Designing a minibinder for a Geoalkalibacter HEPN domain protein

The target is a HEPN domain-containing protein from Geoalkalibacter, possibly just one domain of it. The binding site spans a helical surface rich in acidic side chains and the loops beside it.

Target sequence: MNAAAHEWLAKAREDLLAVEKLADDDDLTSIAAFHAQQCAEKSLKAVLEAHGQKVPRTHDLVRLNELVQGCVAVECDEDVLGELSTVYLEARYPSDLGLLPHGRPLPSDIARYRQAVKAIYDKISCFLEKP

The starting binder has 82 residues and meets the site with its second and third helices.

Starting sequence: SMEEVRAFARYFEELMRAYEGTSSPEVRRALAEELLRLYYFVKGFRQELKAAGDDSPRGRRALRAAKRLIFAIVRYLLYILQ

Predicted starting complex, target first:
Amino acid sequence: MNAAAHEWLAKAREDLLAVEKLADDDDLTSIAAFHAQQCAEKSLKAVLEAHGQKVPRTHDLVRLNELVQGCVAVECDEDVLGELSTVYLEARYPSDLGLLPHGRPLPSDIARYRQAVKAIYDKISCFLEKP
Amino acid sequence: SMEEVRAFARYFEELMRAYEGTSSPEVRRALAEELLRLYYFVKGFRQELKAAGDDSPRGRRALRAAKRLIFAIVRYLLYILQ
Repeated sequence: MNAAAHEWLAKAREDLLAVEKLADDDDLTSIAAFHAQQCAEKSLKAVLEAHGQKVPRTHDLVRLNELVQGCVAVECDEDVLGELSTVYLEARYPSDLGLLPHGRPLPSDIARYRQAVKAIYDKISCFLEKP
Repeated sequence: SMEEVRAFARYFEELMRAYEGTSSPEVRRALAEELLRLYYFVKGFRQELKAAGDDSPRGRRALRAAKRLIFAIVRYLLYILQ
């Protein structure tokens, strides 16, 4: 695994640790979900980097997963990837109109996100660390 | 209802076509803002569908269609706002 791919995984691991430390704080679910999104994003980018592919400047996890499937067969929960992409959009572009309220992720959502992104990180880390 | 989800989908397609059909940064910014409003509106609409608790095949189809539309709008927004 090249040095750049290792850097992506090291940063992804930091985000996973943040999710784990925040997972039980019902007041910080938006922050925990954001770190879950970042963990998945960096894990998927690590695959692209390790395979000599261009690493796009996207936060669209569904798009990144599509690109990764061209390199390796790593199963990802597409519903969670879609939900985490919405988390990124809302964090960057919150509603400024006040027309409709939107809720923070529920604690049960964080449990799902944590489990899914841990699985993604572990599978990718295992795959890329094999000779 | 599915009828409402399909109407939202047509409006989304109209907004995408308008965005792609202009080179004006100001019009593009206004269309991106309208797309964000649509995203939040469809998200709120789906939350109301879910709260109504219609677990018939028709109700489940509407929830899935709304979720897929939400994901499509998010993917487009992340593409144009990058």

Every structure here is computed, and every verdict on binding comes from a predicted rating of the interface rather than a measurement. Each round mutates the best binder so far, called the parent sequence, and is compared with it.

Round 1. Would tyrosine in place of Leu78 be a predicted gain or loss for binding? A large loss. Leu78, in helix 3, rests against the target's Asp60, Tyr88 and Leu89. Tyrosine adds hydrogen bonds to the backbone of target Ser85 and Leu89 but gives up Tyr88. The spot probably fits leucine's shape closely, and new bonds do not make up for a poorer fit.

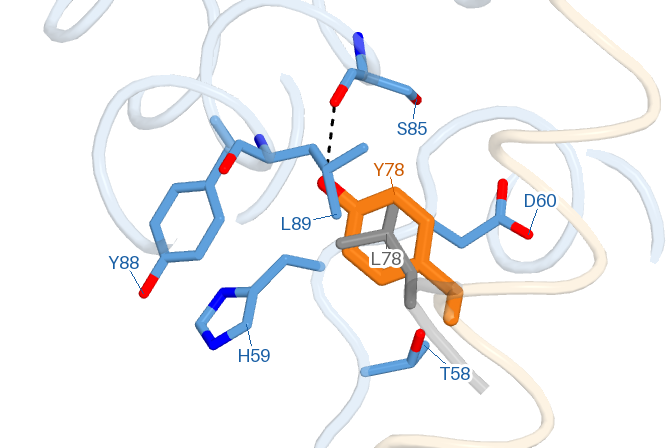
Tyrosine in place of Leu78 near target Asp60, Tyr88 and Leu89, with the old side chain gray, the new one orange and target residues blue. Throughout, dashed lines are the polar contacts of just the one model drawn; the discussion ignores those that don't recur across predictions.

Round 2. Would glutamate in place of Arg6, tryptophan in place of Tyr40 and asparagine in place of Leu81 disrupt predicted binding? Yes, it is disrupted. Tyr40, in helix 2, hydrogen-bonds to the backbone of target Tyr93 and Ser95, and tryptophan, lacking the hydroxyl, loses those bonds. Asn81 still touches target Tyr93 but drops a backbone hydrogen bond to it. Position 6 lies off the interface, so the other mutations are the likelier causes.

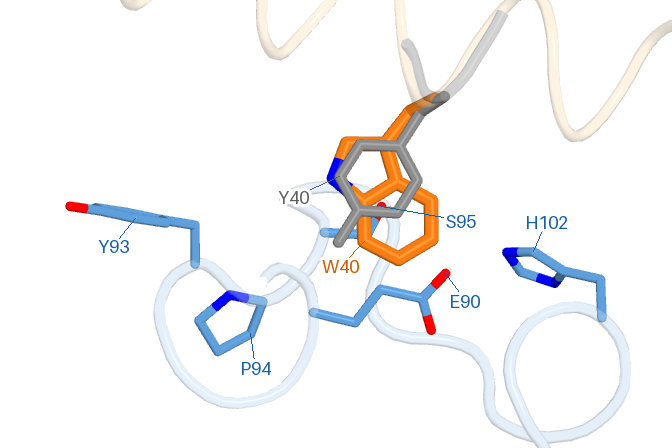
Tryptophan in place of Tyr40, with target Glu90, Tyr93 and Ser95.

Round 3. Are aspartate in place of Tyr39, arginine in place of Lys43 and glutamate in place of Arg75 a predicted upgrade? No, they are a steep downgrade, with no reliable binding pose. In the parent, Tyr39 and Lys43 engage target Glu90, while Arg75 forms salt bridges with target Asp60 and Glu66. Putting acids opposite acids plausibly causes repulsion.

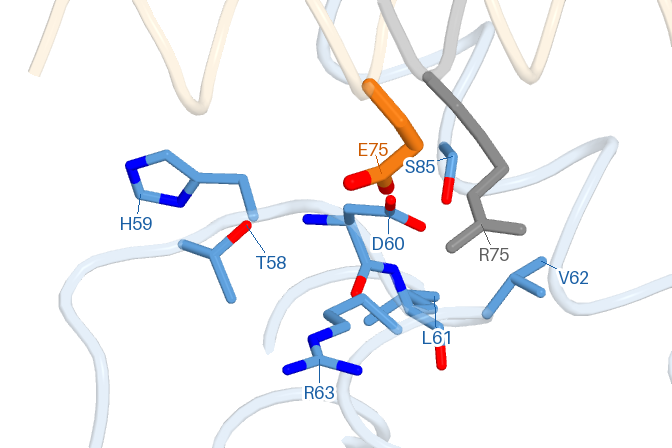
Glutamate in place of Arg75, overlaid on the parent's pose, near target Asp60, Val62 and Arg63.

Round 4. What is the expected effect of isoleucine in place of Leu81? Binding is likely impaired. At the end of helix 3, isoleucine still leans on target Tyr93, but the hydrogen bond from the binder's backbone disappears. Branching close to the main chain may shift how the helix end sits.

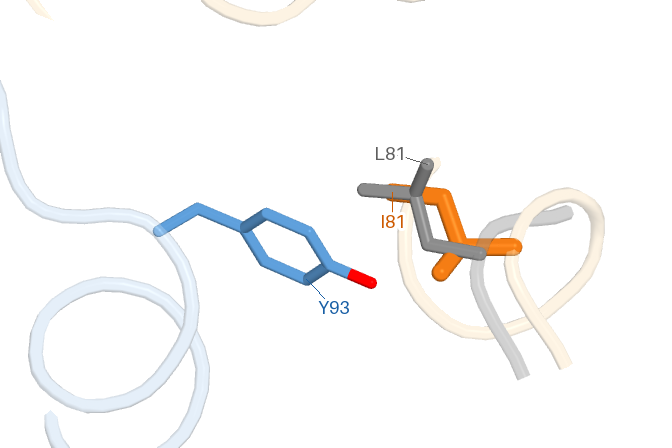
Isoleucine in place of Leu81, beside target Tyr93.

Round 5. Would isoleucine in place of Val74, glutamine in place of Arg75 and glycine in place of Gln82 be worth keeping? No, predicted binding falls sharply, and the binder cannot be placed with confidence. Val74 sits against target Ser85, Thr86 and Leu89, where a larger residue may crowd, and neutral glutamine cannot replace Arg75's salt bridges. Gln82 only grazes the target.

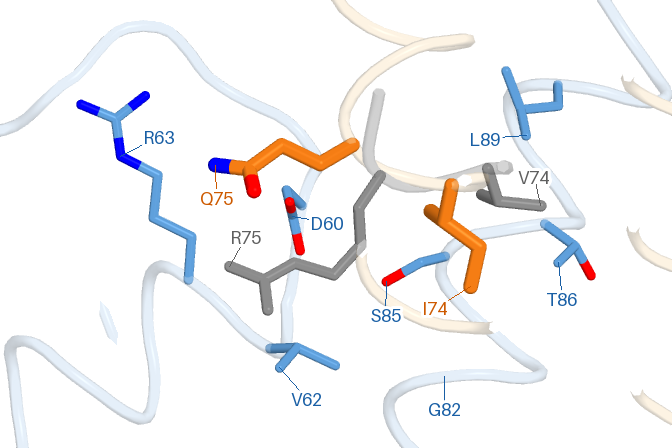
Isoleucine in place of Val74 and glutamine in place of Arg75, with target Asp60, Thr86 and Leu89.

Round 6. Would lysine in place of Phe71 be a gain or a loss in the model? A large loss. This helix 3 ring lies across target Gly82, Glu83 and Thr86, whereas lysine merely brushes Asp79. The binder's Lys67 also loses its salt bridge to target Glu83. Despite the nearby acids, this patch seems to need a broad face more than another charge.

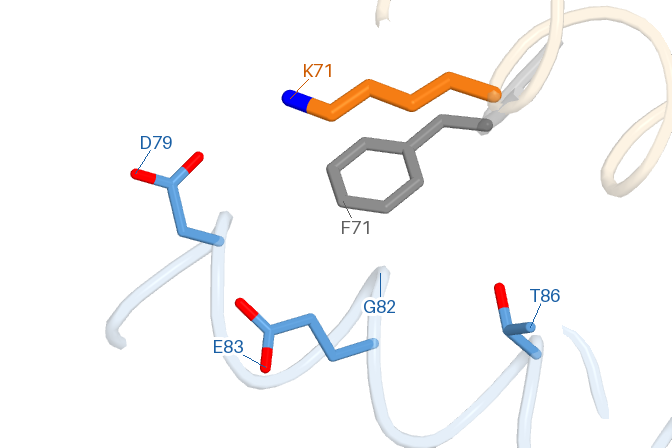
Lysine in place of Phe71, with target Asp79, Gly82, Glu83 and Thr86.

Round 7. Would alanine in place of Leu36, lysine in place of Arg37 and glutamine in place of Tyr39 disrupt modelled binding? Yes, severely, leaving no trustworthy pose. Leu36 and Tyr39 both cover target Leu89 in the parent, while Arg37 hardly reaches the target. Stripping nonpolar surface from helix 2 is a plausible cause.

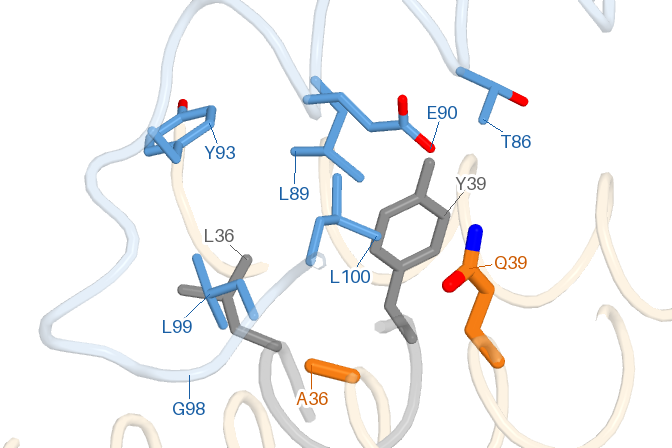
Alanine in place of Leu36 and glutamine in place of Tyr39, near target Leu89, Glu90 and Tyr93.

Round 8. Are glutamine in place of Met16, leucine in place of Gln47 and glutamine in place of Arg68 a predicted upgrade? Yes, and all three enter the parent sequence. Only position 47, in helix 2, approaches the target: glutamine skims Pro101 and Gly103, and leucine skims His102 as well. So small a difference neither explains the gain nor singles out a mutation.

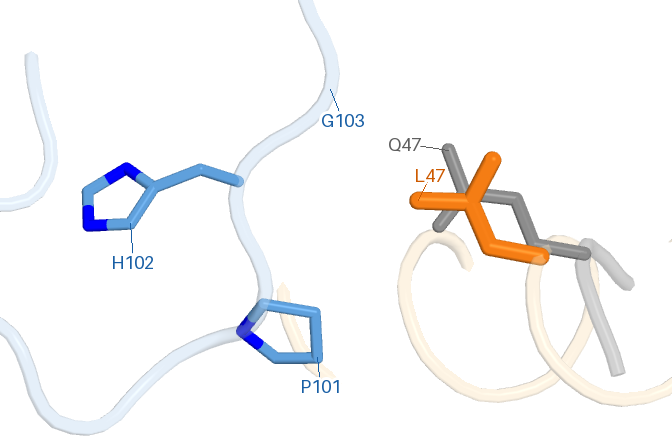
Leucine in place of Gln47, near target Pro101, His102 and Gly103.

Round 9. What outcome is expected from alanine in place of Lys43, arginine in place of Lys67 and leucine in place of Ile70? Binding is likely much impaired, and no dependable pose emerges. Alanine cannot supply Lys43's salt bridge to target Glu90 or its hydrogen bond to the Gly103 backbone. Arginine keeps the charge that Lys67 offers target Asp79 and Glu83, and Ile70 is peripheral, so position 43 is the leading suspect.

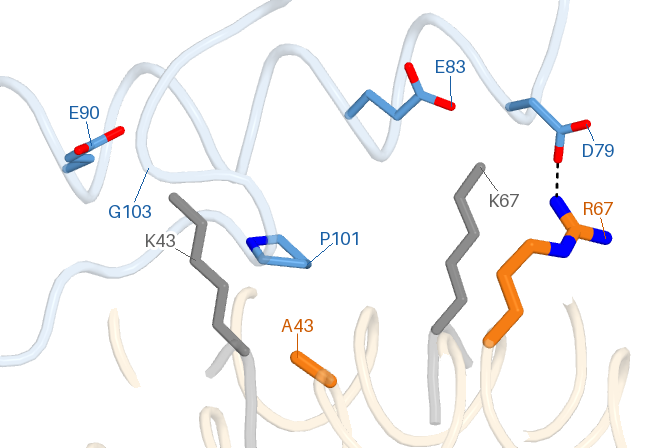
Alanine in place of Lys43 and arginine in place of Lys67, with target Asp79, Glu83 and Glu90.

Round 10. Would arginine in place of Tyr11, aspartate in place of Ser24 and leucine in place of Lys50 be worth keeping? Yes, predicted binding improves, and the set is carried forward. These positions, in helix 1, a loop and helix 2, make no lasting contact with the target before or after. An effect on the binder's own fold is possible, but the contacts offer no explanation.

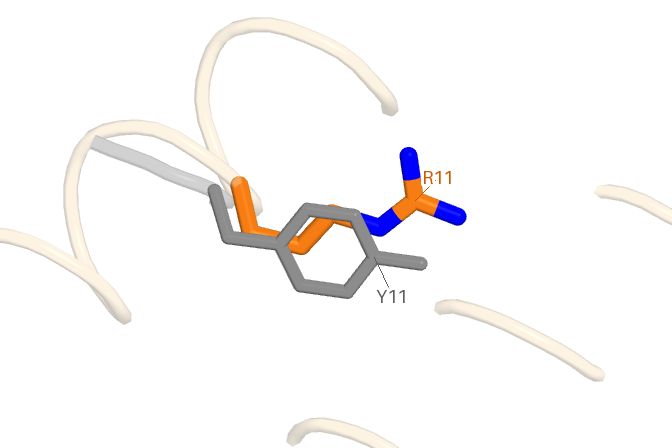
Arginine in place of Tyr11, with no target residue near enough to show.

Round 11. Would threonine in place of Val74 be a computed gain or loss? A gain, and it joins the parent sequence. Valine in the current parent touches target Thr86 and Leu89; threonine adds Ser85, although the binder's Leu36 slips off Leu89. Threonine keeps valine's size while adding a hydroxyl, which may suit these partly polar surroundings, though no new hydrogen bond appears.

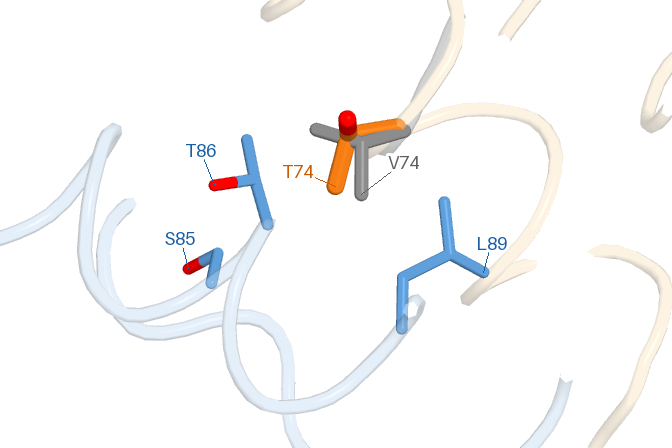
Threonine in place of Val74, with target Ser85, Thr86 and Leu89.

Round 12. Would threonine in place of Leu47, methionine in place of Lys67 and isoleucine in place of Leu78 disrupt predicted binding? Yes, badly. Thr47 leaves the target loop, uncharged Met67 forfeits the salt bridges to target Asp79 and Glu83, and Ile78 trades target Tyr88 and Leu89 for His59. Lost charge pairing and altered shape could both contribute.

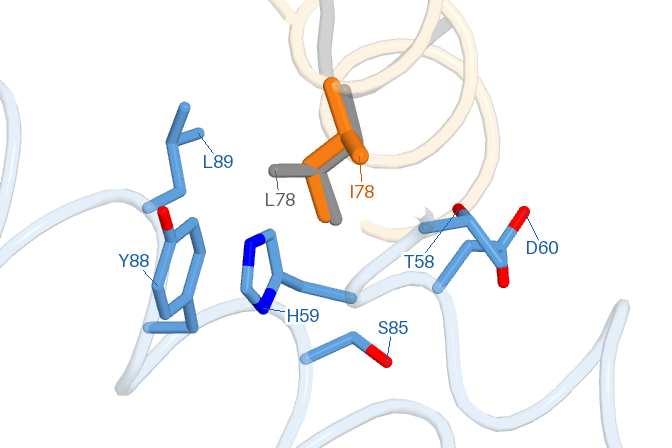
Isoleucine in place of Leu78, with target His59, Asp60, Tyr88 and Leu89.

Round 13. Are lysine in place of Tyr39, histidine in place of Lys43 and aspartate in place of Gln82 an upgrade in the model? No, they are a major downgrade. Lys39 takes over the salt bridge to target Glu90, but His43 loses steady contact, and the binder's Tyr40 loses its bonds to the target backbone. Asp82 stays marginal. Simply having a positive charge near Glu90 is apparently not enough.

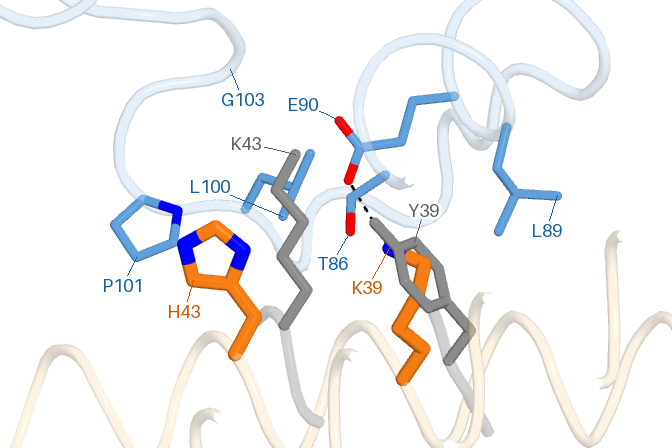
Lysine in place of Tyr39 and histidine in place of Lys43, with target Leu89, Glu90 and Gly103.

Round 14. What is the expected result of glycine in place of Tyr39? Binding is likely far weaker. Tyrosine covers target Leu89 and hydrogen-bonds to Glu90; glycine does neither, and may also loosen the helix. Neighboring Tyr40 loses its hold on target Pro94 and its bond to Ser95, suggesting that the tyrosines work together.

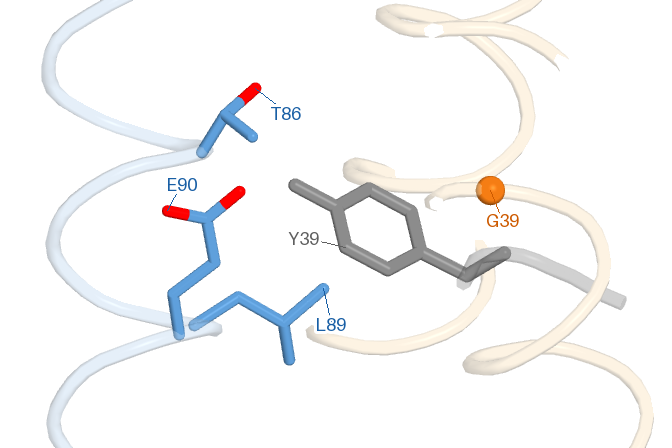
Glycine in place of Tyr39, with target Thr86, Leu89 and Glu90.

Round 15. Would tyrosine in place of Lys43, isoleucine in place of Leu47 and methionine in place of Leu78 be worth keeping? No, predicted binding declines steeply. Tyr43 still touches target Glu90 and bonds to Gly103, but cannot form the salt bridge. Met78 picks up target His59 and Ser85 while leaving Leu89, and Ile47 only grazes Gly103. The missing bridge and the changed packing are both plausible causes.

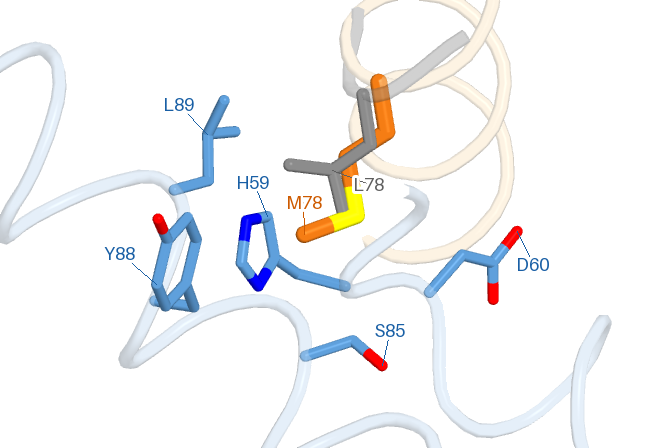
Methionine in place of Leu78, with target His59, Ser85, Tyr88 and Leu89.

Round 16. Would methionine in place of Phe41 be a predicted gain or loss? Neither one, so the parent stays. Phe41, in helix 2, rests on target Leu100. Methionine scarcely reaches it, and the binder's Tyr40 lets go of it too, which suggests that this edge contact contributes little.

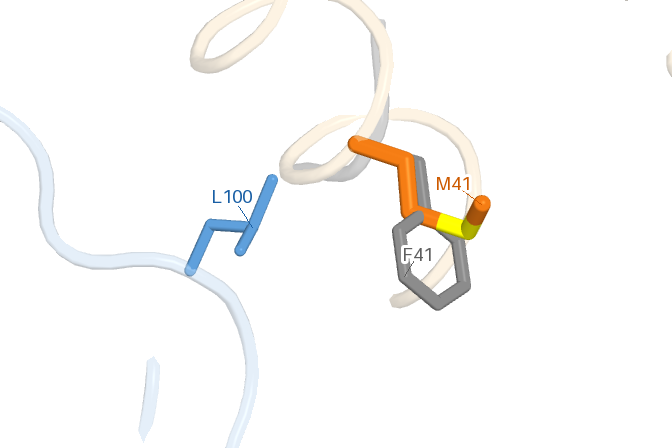
Methionine in place of Phe41, beside target Leu100.

Round 17. Would methionine in place of Tyr39 and asparagine in place of both Arg75 and Leu78 disrupt computed binding? Yes, heavily, and no convincing pose remains. The set removes the hydroxyl that bonds to target Glu90, the charge that pairs with Asp60 and Glu66, and the nonpolar side chain against Tyr88 and Leu89. Their separate costs are unknown.

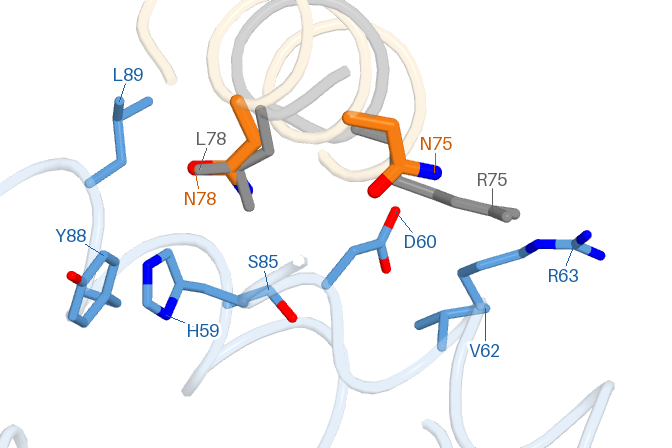
Asparagine in place of both Arg75 and Leu78, near target Asp60, Tyr88 and Leu89.

Round 18. Are isoleucine in place of Arg37, phenylalanine in place of Tyr40 and leucine in place of Lys43 a predicted upgrade? No, they are a large downgrade. Ile37 loses the salt bridge that Arg37 now makes with target Asp96, Phe40 loses the bonds to the Tyr93 and Ser95 backbone, and Leu43 only brushes Glu90 and Pro101. Nonpolar groups seem poor partners for this polar stretch.

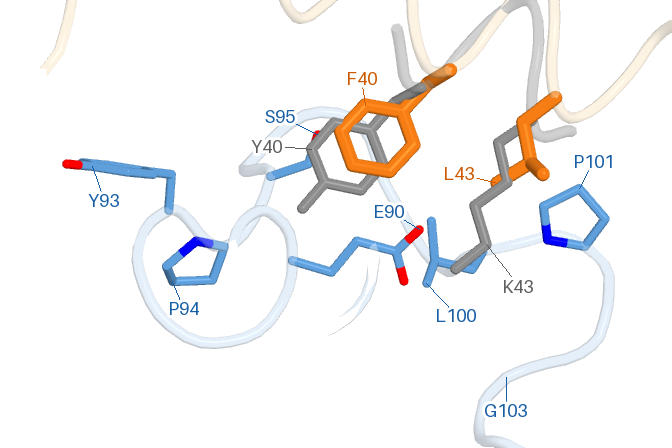
Phenylalanine in place of Tyr40 and leucine in place of Lys43, with target Glu90, Tyr93 and Ser95.

Round 19. What is expected from isoleucine in place of Leu36? Binding is likely comparable, and the parent is retained. Both side chains lie against target Tyr93, and the binder's Tyr39 gains a contact with target Thr86. This position apparently accepts either shape.

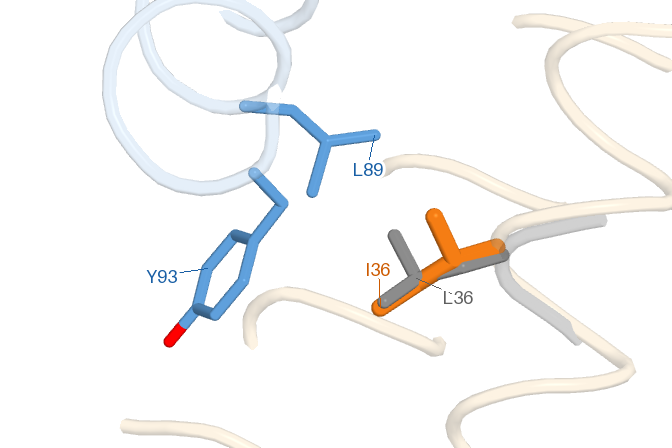
Isoleucine in place of Leu36, with target Leu89 and Tyr93.

The best design overall comes from round 11 and carries Arg11, Gln16, Asp24, Leu47, Leu50, Gln68 and Thr74. Its interface is modelled with confidence, and its predicted binding is far better than the starting binder's.

Final sequence: SMEEVRAFARRFEELQRAYEGTSDPEVRRALAEELLRLYYFVKGFRLELLAAGDDSPRGRRALRAAKQLIFAITRYLLYILQ

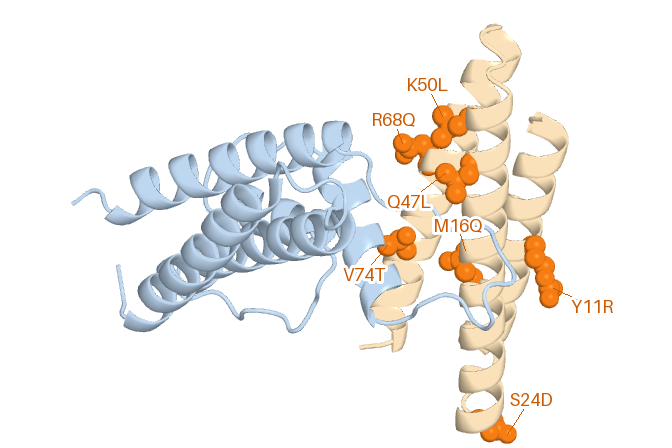
The final complex, with the target pale blue, the binder pale orange and side chains that differ from the start as orange spheres.

The predictions favor closely fitted side chains surrounded by charges that complement the target's acids. Single mutations give the clearest support for the binder's Tyr39 over target Leu89 and Glu90, the Phe71 ring over Gly82 and Thr86, a small threonine at position 74, and leucines at 78 and 81 against Tyr88 and Tyr93 respectively. Positions 36 and 41 tolerate the similar nonpolar residues tried.

The models also favor keeping the binder's Tyr40, whose hydroxyl suits the target's loop backbone, and the positive charges of Lys43, Lys67 and Arg75, which face target Glu90, Asp79 and Glu83, and Asp60 and Glu66 respectively. That evidence is less direct, since these positions change only alongside others. The changes to avoid, by these predictions, are neutralizing or reversing those charges, removing the rings at 39 and 71, and reshaping the leucines at 78 and 81, even when a replacement offers new contacts.